# Fitting a minibinder to the kinase BtrW

The surface we are covering belongs to the serine/threonine-protein kinase BtrW from Pseudoprimorskyibacter insulae. It is a patch of helices, part hydrophobic and part polar, bordered by a glycine-rich loop. An 88-residue minibinder lays its first two helices across it.

The target: MPRHIHTRHRYEIPLLNMTFLSHPAKVTKVMAHISAIAKRHRFGGDLTSNLQIASAEAINNISEHGYRGSELGRIGLSVARTPRHINVYLQDFGRPMPAGLLQNVMLPGFGENGGDLPEGGFGLYLIQTVTSAFQYRRRAASNEWTLSFRRY

The starting binder: MRSFLLRRFFELLFRFIERVFSAYRSKKPKDDNDDRLKRFIENIEKFVKYLAKRFKKYFGPDDDDDREKLKRVLENNPDYKKLKKLSK

This is the structural model for those sequences.
């Protein structure tokens, strides 16, 4: 999702902003925060489920690949709304995602060639399947994730 | 909220099985068909196991019945049944 539209500014309304550690118990707390904003802003059940699935799987991937299972990695999460989309932004300071894993999942046809599928690929498959757009960008010292969901 | 998430997992499972079954039916090199078929079935079973593990992680062990529901949905899926029959 491009955030730097040359000729137009994007107007986003912030719904949630939090920082937490890559401890497994934090996923449940993040799910509860997403549920709370979904109720407050009257999101439908399908949209809420997609937000929860994609966010949880992204956090799990950050913990497993970025932080190699360390429970002390810092993760930033924010949720914002536009007229047509809900955007989830994640930031971590772990290792880059493995390029081969991203290529296998980000391409259409995951699971269709009969090859052995690593367990980490299922998480990214879920993210790609339940979002309208999924972007990952490696910066010098951080990873940035954008998950976009249509509101309709 | 738990019921919407479980239903969404069933839909994701059905979509994955359909993708795998459709890929199996399309024209592929026939030399490794038996090994490909076993891999397709294994990947579906891995996905069910993955979904059950994640559902438990998201909601905790409140209802052990959810894993059995996913397993039953898999075993009753017509495309999965066809793949299993062909692997014999």
């Amino acid at each position: 999702m491009p955030r730097h539209i040359h000729t137009r500014h994007r107007y986003e309304i912030p719904l949630l902003n939090m920082t937490f550690l890559s401890h497994p118990a934090k996923v449940t707390k993040v799910m509860a925060h997403i549920s709370a904003i979904a109720k407050r802003h009257r999101f439908g059940g399908d949209l809420t489920s997609n937000l929860q699935i994609a966010s949880a799987e992204a956090i799990n991937n950050i913990s497993e690949h970025g932080y190699r299972g360390s429970e002390l990695g810092r993760i930033g999460l924010s949720v914002a709304r536009t007229p047509r989309h809900i955007n989830v932004y994640l930031q971590d300071f772990g290792r880059p995602m493995p390029a081969g894993l991203l290529q296998n999942v980000m391409l259409p046809g995951f699971g269709e060639n009969g090859g052995d599928l690593p367990e980490g690929g299922f998480g990214l498959y879920l993210i790609q399947t339940v979002t309208s757009a999924f972007q990952y960008r490696r910066r010098a010292a951080s990873n940035e994730w954008t998950l976009s969901f249509r509101r309709y | 909220m738990r019921s919407f998430l479980l239903r969404r997992f069933f839909e994701l499972l059905f979509r994955f099985i359909e993708r795998v079954f459709s890929a199996y039916r399309s024209k592929k090199p026939k030399d490794d068909n038996d090994d490909r078929l076993k891999r397709f079935i294994e990947n579906i079973e891995k996905f069910v196991k993955y979904l059950a593990k994640r559902f438990k992680k998201y909601f905790g062990p409140d209802d052990d019945d959810d894993r059995e529901k996913l397993k039953r949905v898999l075993e009753n899926n017509p495309d999965y049944k066809k793949l299993k029959k062909l692997s014999k």

Every structure and binding outcome here is a prediction, with no experiment behind it. Each trial makes swaps in the parent sequence, the best binder so far, and is compared with it.

## The two binding helices

Our first trial pairs R8Y with R39M. Upon these swaps, the complex is predicted to form less readily. The binder's Tyr8 keeps arginine's hydrogen bond to the target's Asn50, and Met39 touches more of the target loop. Small contacts come and go elsewhere, but none clearly explains the loss.

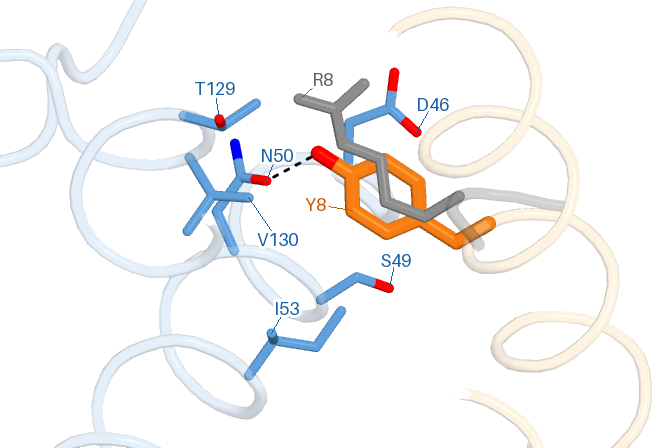
R8Y near the target's Ser49, Asn50 and Ile53, with the old side chain gray, the new one orange and target residues blue. These views use one predicted model apiece and draw its polar contacts as dashes; some don't hold up in repeat predictions, and the text doesn't count them.

Introducing F47L and Y58H is expected to lower binding sharply. The binder's Phe47 lies against the target's Phe122, Tyr125 and Leu126, whereas leucine reaches only Phe122. His58 loses tyrosine's hydrogen bond to the target's Glu57. Shrinking either side chain could be costly.

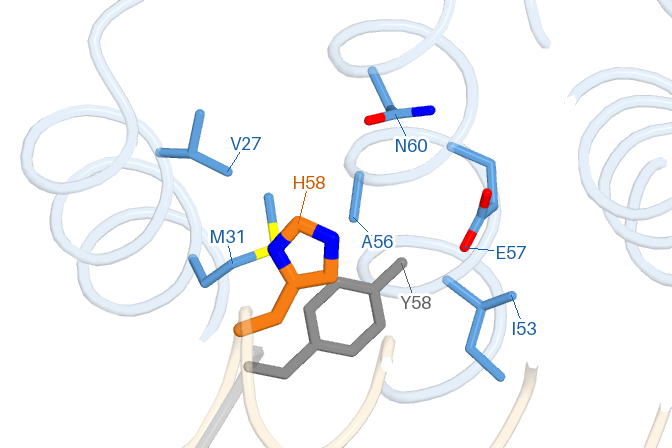
Y58H with the target's Val27, Ala56 and Glu57.

In the presence of L5A and F47W, predicted binding appears greatly diminished. On the binder's first helix, Ala5 gives up leucine's contact with the target's Ile53. Trp47 keeps all three of phenylalanine's partners, so either the lost packing or an awkward fit of the larger ring may be responsible.

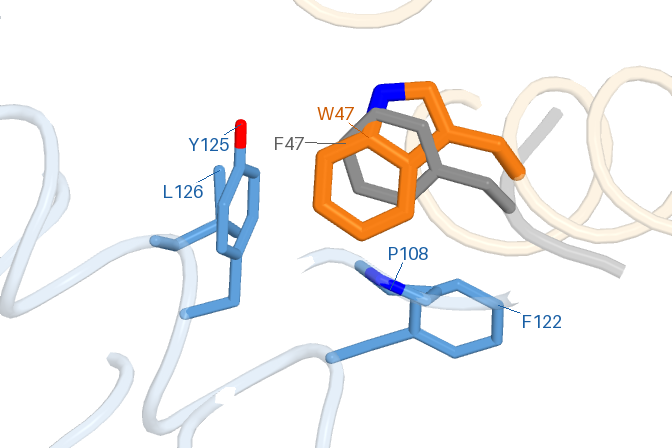
F47W beside the target's Phe122, Tyr125 and Leu126.

For R19I, F40Y, Y50F and R54H, the predicted outcome is essentially no change in affinity. The binder loses salt bridges at 19 and 54, and its hydrogen bonds at 50. However, Ile19 finds hydrophobic partners, Tyr40 bonds to the target loop's backbone, and His54 bonds to the target's Glu57. Gains may offset losses, and we keep the starting sequence.

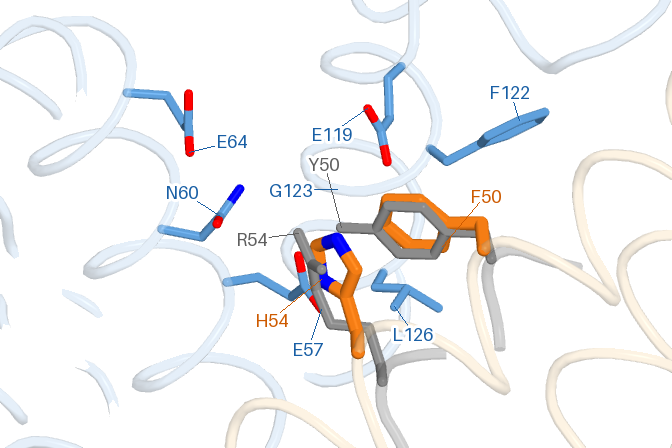
Y50F and R54H near the target's Glu57, Asn60 and Phe122.

## The second helix and the target loop

Together, F40S, N43V, K46A and Y50H seem to enhance affinity in the model. Ser40 largely lets go of the target loop. Val43 trades a hydrogen bond for hydrophobic contact with the target's Leu117 and Phe122, while Ala46 gives up a salt bridge to its Asp116. His50 still bonds to the target's Glu57.

The whole binder shifts, perhaps because smaller side chains let it settle differently. We cannot credit any one swap, and all four enter the parent sequence.

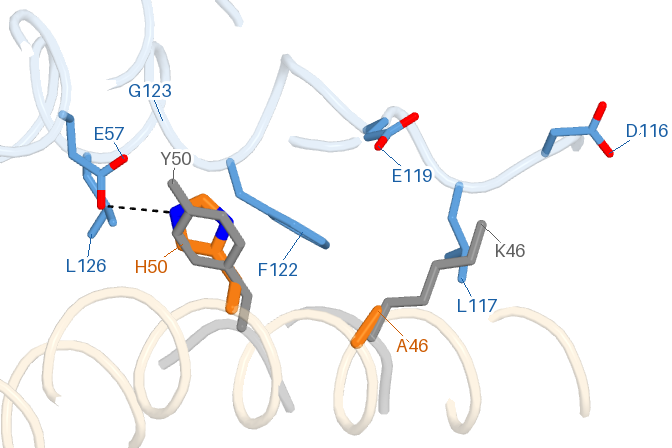
Y50H and K46A with the target's Glu57, Asp116 and Phe122.

Upon R8A, R39L, H50D and Y58Q, the modelled complex forms far less readily. Ala8 loses the hydrogen bond to the target's Asn50. Asp50 loses the bond to the target's Glu57, an acid that would tend to repel it. Gln58 only grazes the surface where tyrosine met the target's Pro24, Val27, Ala56 and Asn60. Leu39's contact with the loop evidently cannot compensate.

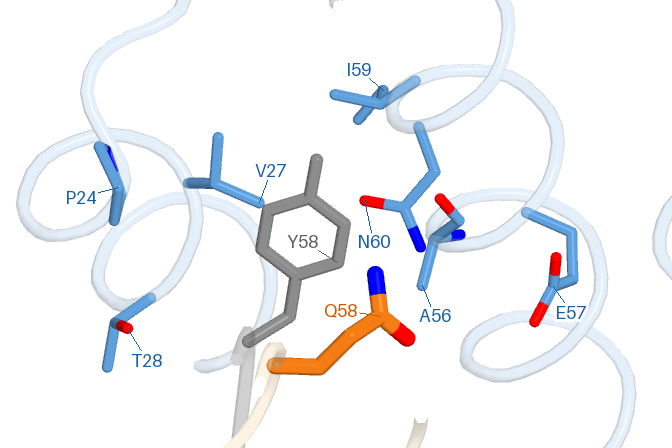
Y58Q near the target's Pro24, Val27, Ala56 and Asn60.

## Around the target's Ile53 and Ala56

Introducing L5R and F9S is predicted to leave binding about intact. Both binder positions stop packing on the target's Ile53, although Arg5 makes a backbone hydrogen bond with its Ser49. This edge appears tolerant, and the parent sequence stands.

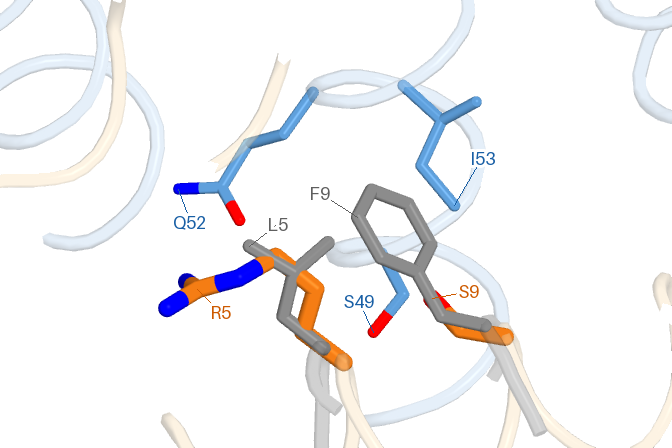
L5R and F9S with the target's Ser49, Gln52 and Ile53.

In the presence of L5R and R8Y, computed binding appears much diminished. Arg5 only brushes the target's Gln52, and the binder's Phe9 and Leu12 lose hydrophobic contacts. Since L5R was just tolerated, suspicion falls on Tyr8 or the combination. Yet Tyr8 retains arginine's partners, so its own contacts offer no explanation.

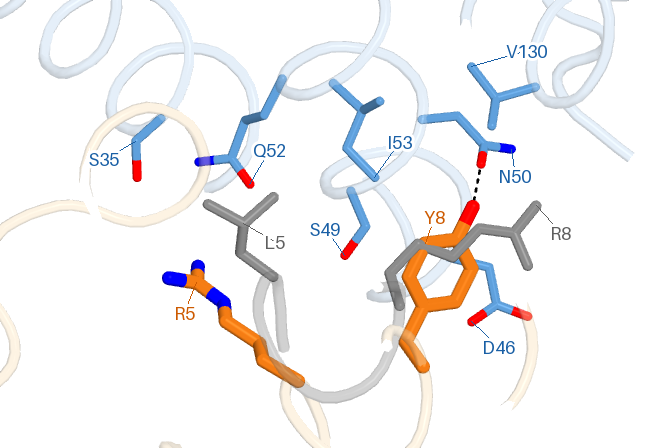
R8Y and L5R near the target's Asp46, Asn50, Gln52 and Ile53.

For R15K, R19N, Y58A and D65E, the predicted outcome is a loss of affinity. Lys15 and Asn19 keep their target partners, Asn19 adds a hydrogen bond, and binder position 65 stays off the interface. Ala58, however, loses all of tyrosine's packing and hydrogen bonding, making it the likeliest cause.

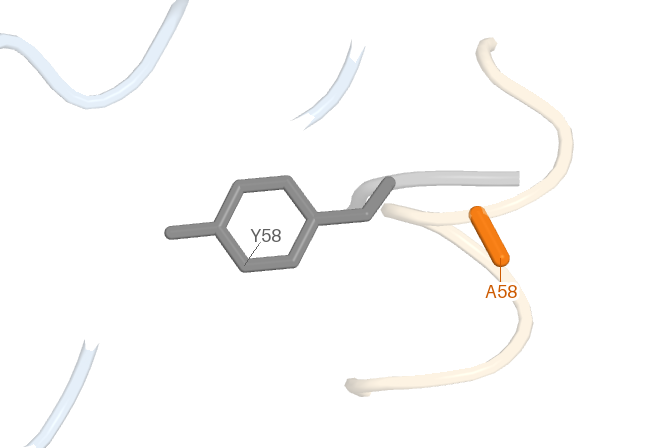
Y58A, with the old binder laid onto the new pose and no target residue close enough to draw.

## The aromatic patch and its borders

The set L12Y, F16A, F47N and K57E seems to diminish predicted affinity severely. No reliable pose emerges, so we can only reason from the old contacts. The binder's Phe16 and Phe47 both covered the target's Phe122 and Tyr125, which alanine and asparagine would do poorly. Tyr12 may crowd the target's Val130, and the new acid at 57 replaces a lysine paired with its Glu64.

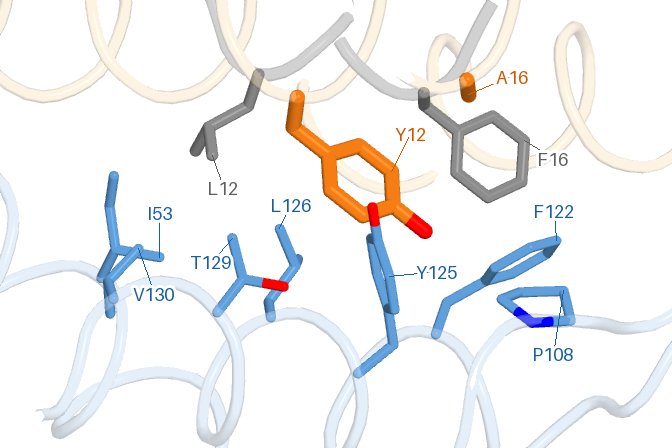
L12Y and F16A, laid onto the earlier design's pose, near the target's Phe122, Tyr125 and Val130.

Upon F9M and R39Q, the complex is expected to form about as readily. Met9 loses contact with the target's Ile53, while Gln39 gains a hydrogen bond to the backbone of its Gly115. Either these changes cancel or neither matters much, and we carry neither forward.

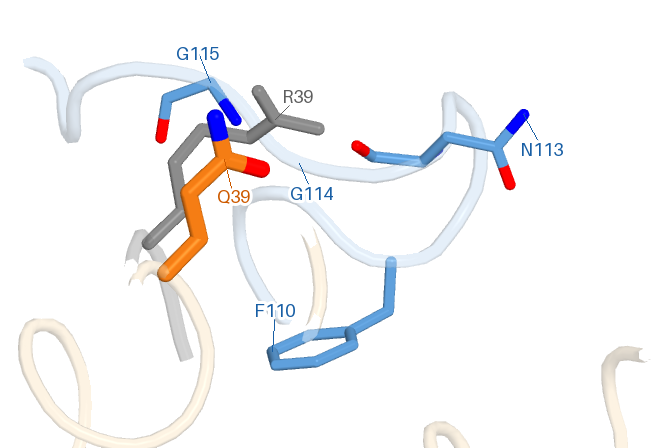
R39Q beside the target's Gly114 and Gly115.

Introducing L12V, F47W, R54K and Y58R is predicted to lower binding drastically. The binder has no dependable placement, so there are no new contacts to read. The swaps resize two hydrophobic residues, alter the salt-bridge partner of the target's Glu57, and replace the Tyr58 ring with a charged chain. Any of these could contribute.

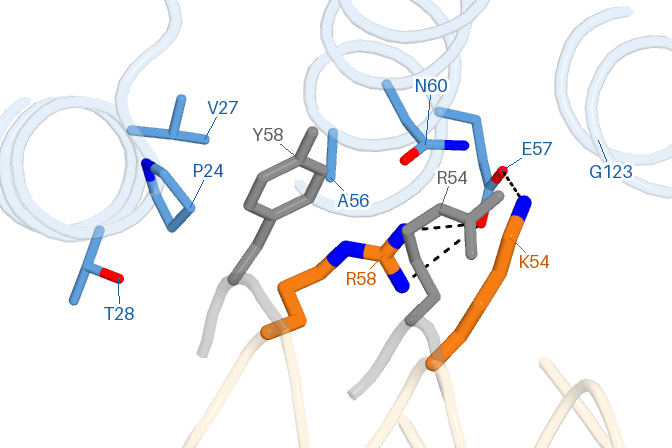
Y58R and R54K with the target's Val27, Ala56, Glu57 and Asn60.

In the presence of L12V, A23S, F47W and R54Q, modelled binding appears strongly diminished. Val12 moves from the target's Val130 to its Leu126 and Thr129, and Ser23 only skims the loop. Gln54 reduces the salt bridge with the target's Glu57 to a hydrogen bond. Trp47 keeps its partners, but the binder's Phe16 loses the target's Phe122, perhaps displaced by the bulkier ring.

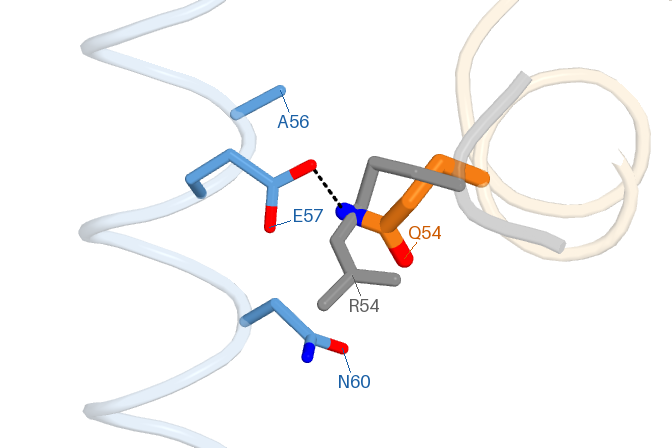
R54Q beside the target's Ala56, Glu57 and Asn60.

For A46K and F47V, the predicted outcome is lower affinity. Lys46 restores the salt bridge to the target's Asp116, but Val47, like leucine earlier, reaches only its Phe122. The recovered charge pair apparently cannot make up for leaving the target's Tyr125 and Leu126 less covered.

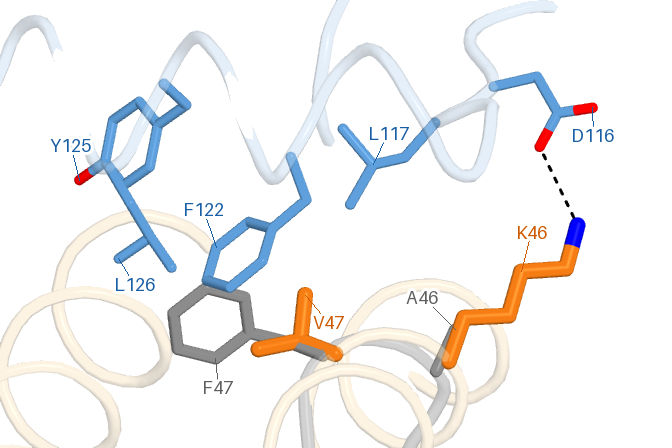
F47V and A46K with the target's Asp116, Phe122, Tyr125 and Leu126.

## The rim and the hydrophobic centre

F9Y and K57Q seem to enhance computed affinity. Tyr9 packs on the target's Ile53 just as phenylalanine did. The binder's Gln57 gives up a salt bridge to the target's Glu64, keeps a hydrogen bond to Asn60, and adds a bond to the Pro24 backbone and packing on Val27. A neutral amide may suit this partly nonpolar corner, though neither swap is tested alone. Both join the parent sequence.

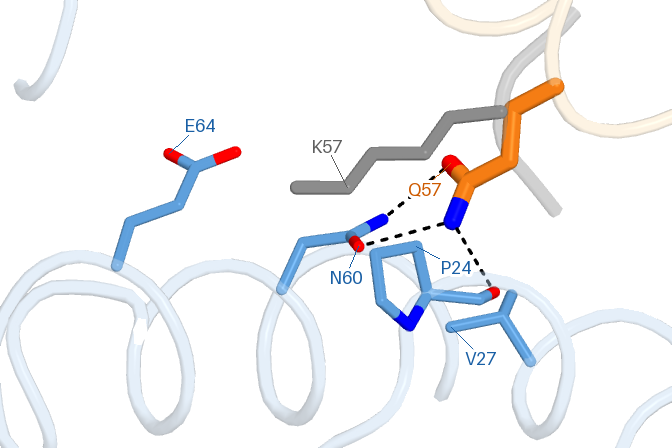
K57Q among the target's Pro24, Val27, Asn60 and Glu64.

Upon A23Y and S87A, the predicted complex forms about as readily. Tyr23 reaches the target's Gly111, Asp116 and Leu117 and hydrogen-bonds to Asp116, while binder position 87 stays away from the target. Extra contact with a probably flexible loop may be worth little, and the parent sequence stays.

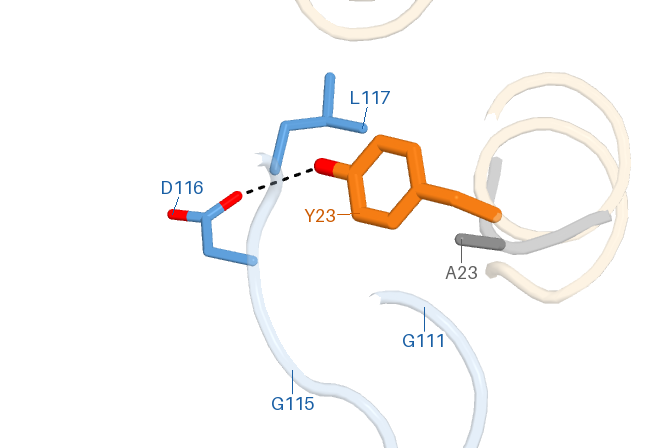
A23Y beside the target's Gly111, Asp116 and Leu117.

Introducing R8K, F16E, V43E and L51E is expected to lower binding steeply. No trustworthy pose is found. Lysine may not reproduce Arg8's bond to the target's Asn50. More tellingly, three acids replace hydrophobic residues facing the target's Phe122, Tyr125, Leu117 and Leu126, where burying charge should be costly.

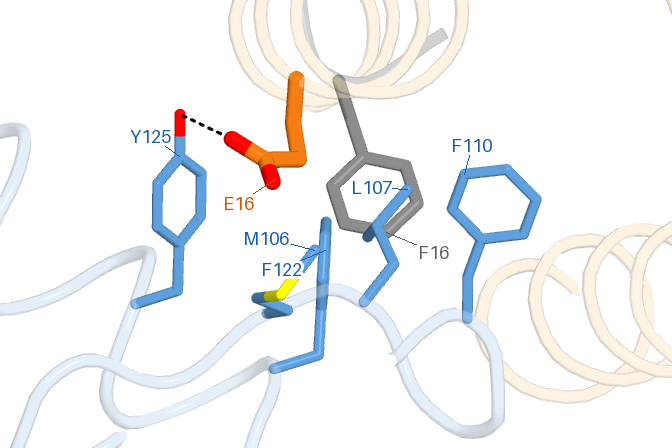
F16E near the target's Phe110, Phe122 and Tyr125.

## What this surface asks of a binder

The best design carries F9Y, F40S, N43V, K46A, Y50H and K57Q. It is predicted to bind far better than the start, with a confidently modelled interface.

Its sequence: MRSFLLRRYFELLFRFIERVFSAYRSKKPKDDNDDRLKRSIEVIEAFVKHLAKRFKQYFGPDDDDDREKLKRVLENNPDYKKLKKLSK

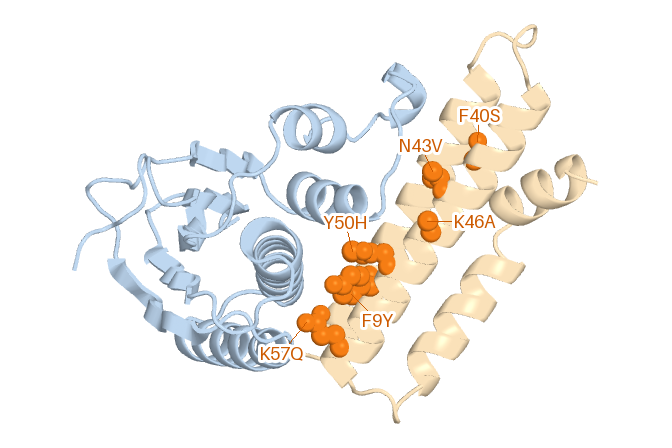
The final complex, with the target pale blue, the binder pale orange and side chains that differ from the start as orange spheres.

The predictions favor a hydrophobic centre, with the binder's Phe16 and Phe47 on the target's Phe122 and Tyr125, and its Leu12 on the target's Leu126 and Val130. They also favor the binder's Tyr58 beside the target's Met31 and Ala56, and Arg8 bonding to the target's Asn50. Every trial that changes one of these five binder positions fares worse, though always with other swaps present.

Facing the target's Glu57, the favored residues are hydrogen-bond donors, His50 and Arg54. At binder position 57, glutamine suits the target's Pro24 and Asn60. Compact residues at 40, 43 and 46 are favored as a group with His50, while positions 9, 23 and 39 look more forgiving.

The predictions argue against acids facing the hydrophobic patch or the target's Glu57, against shrinking or enlarging Phe47, and against giving up Tyr58. Extra contacts with the glycine-rich loop do not by themselves promise better predicted binding.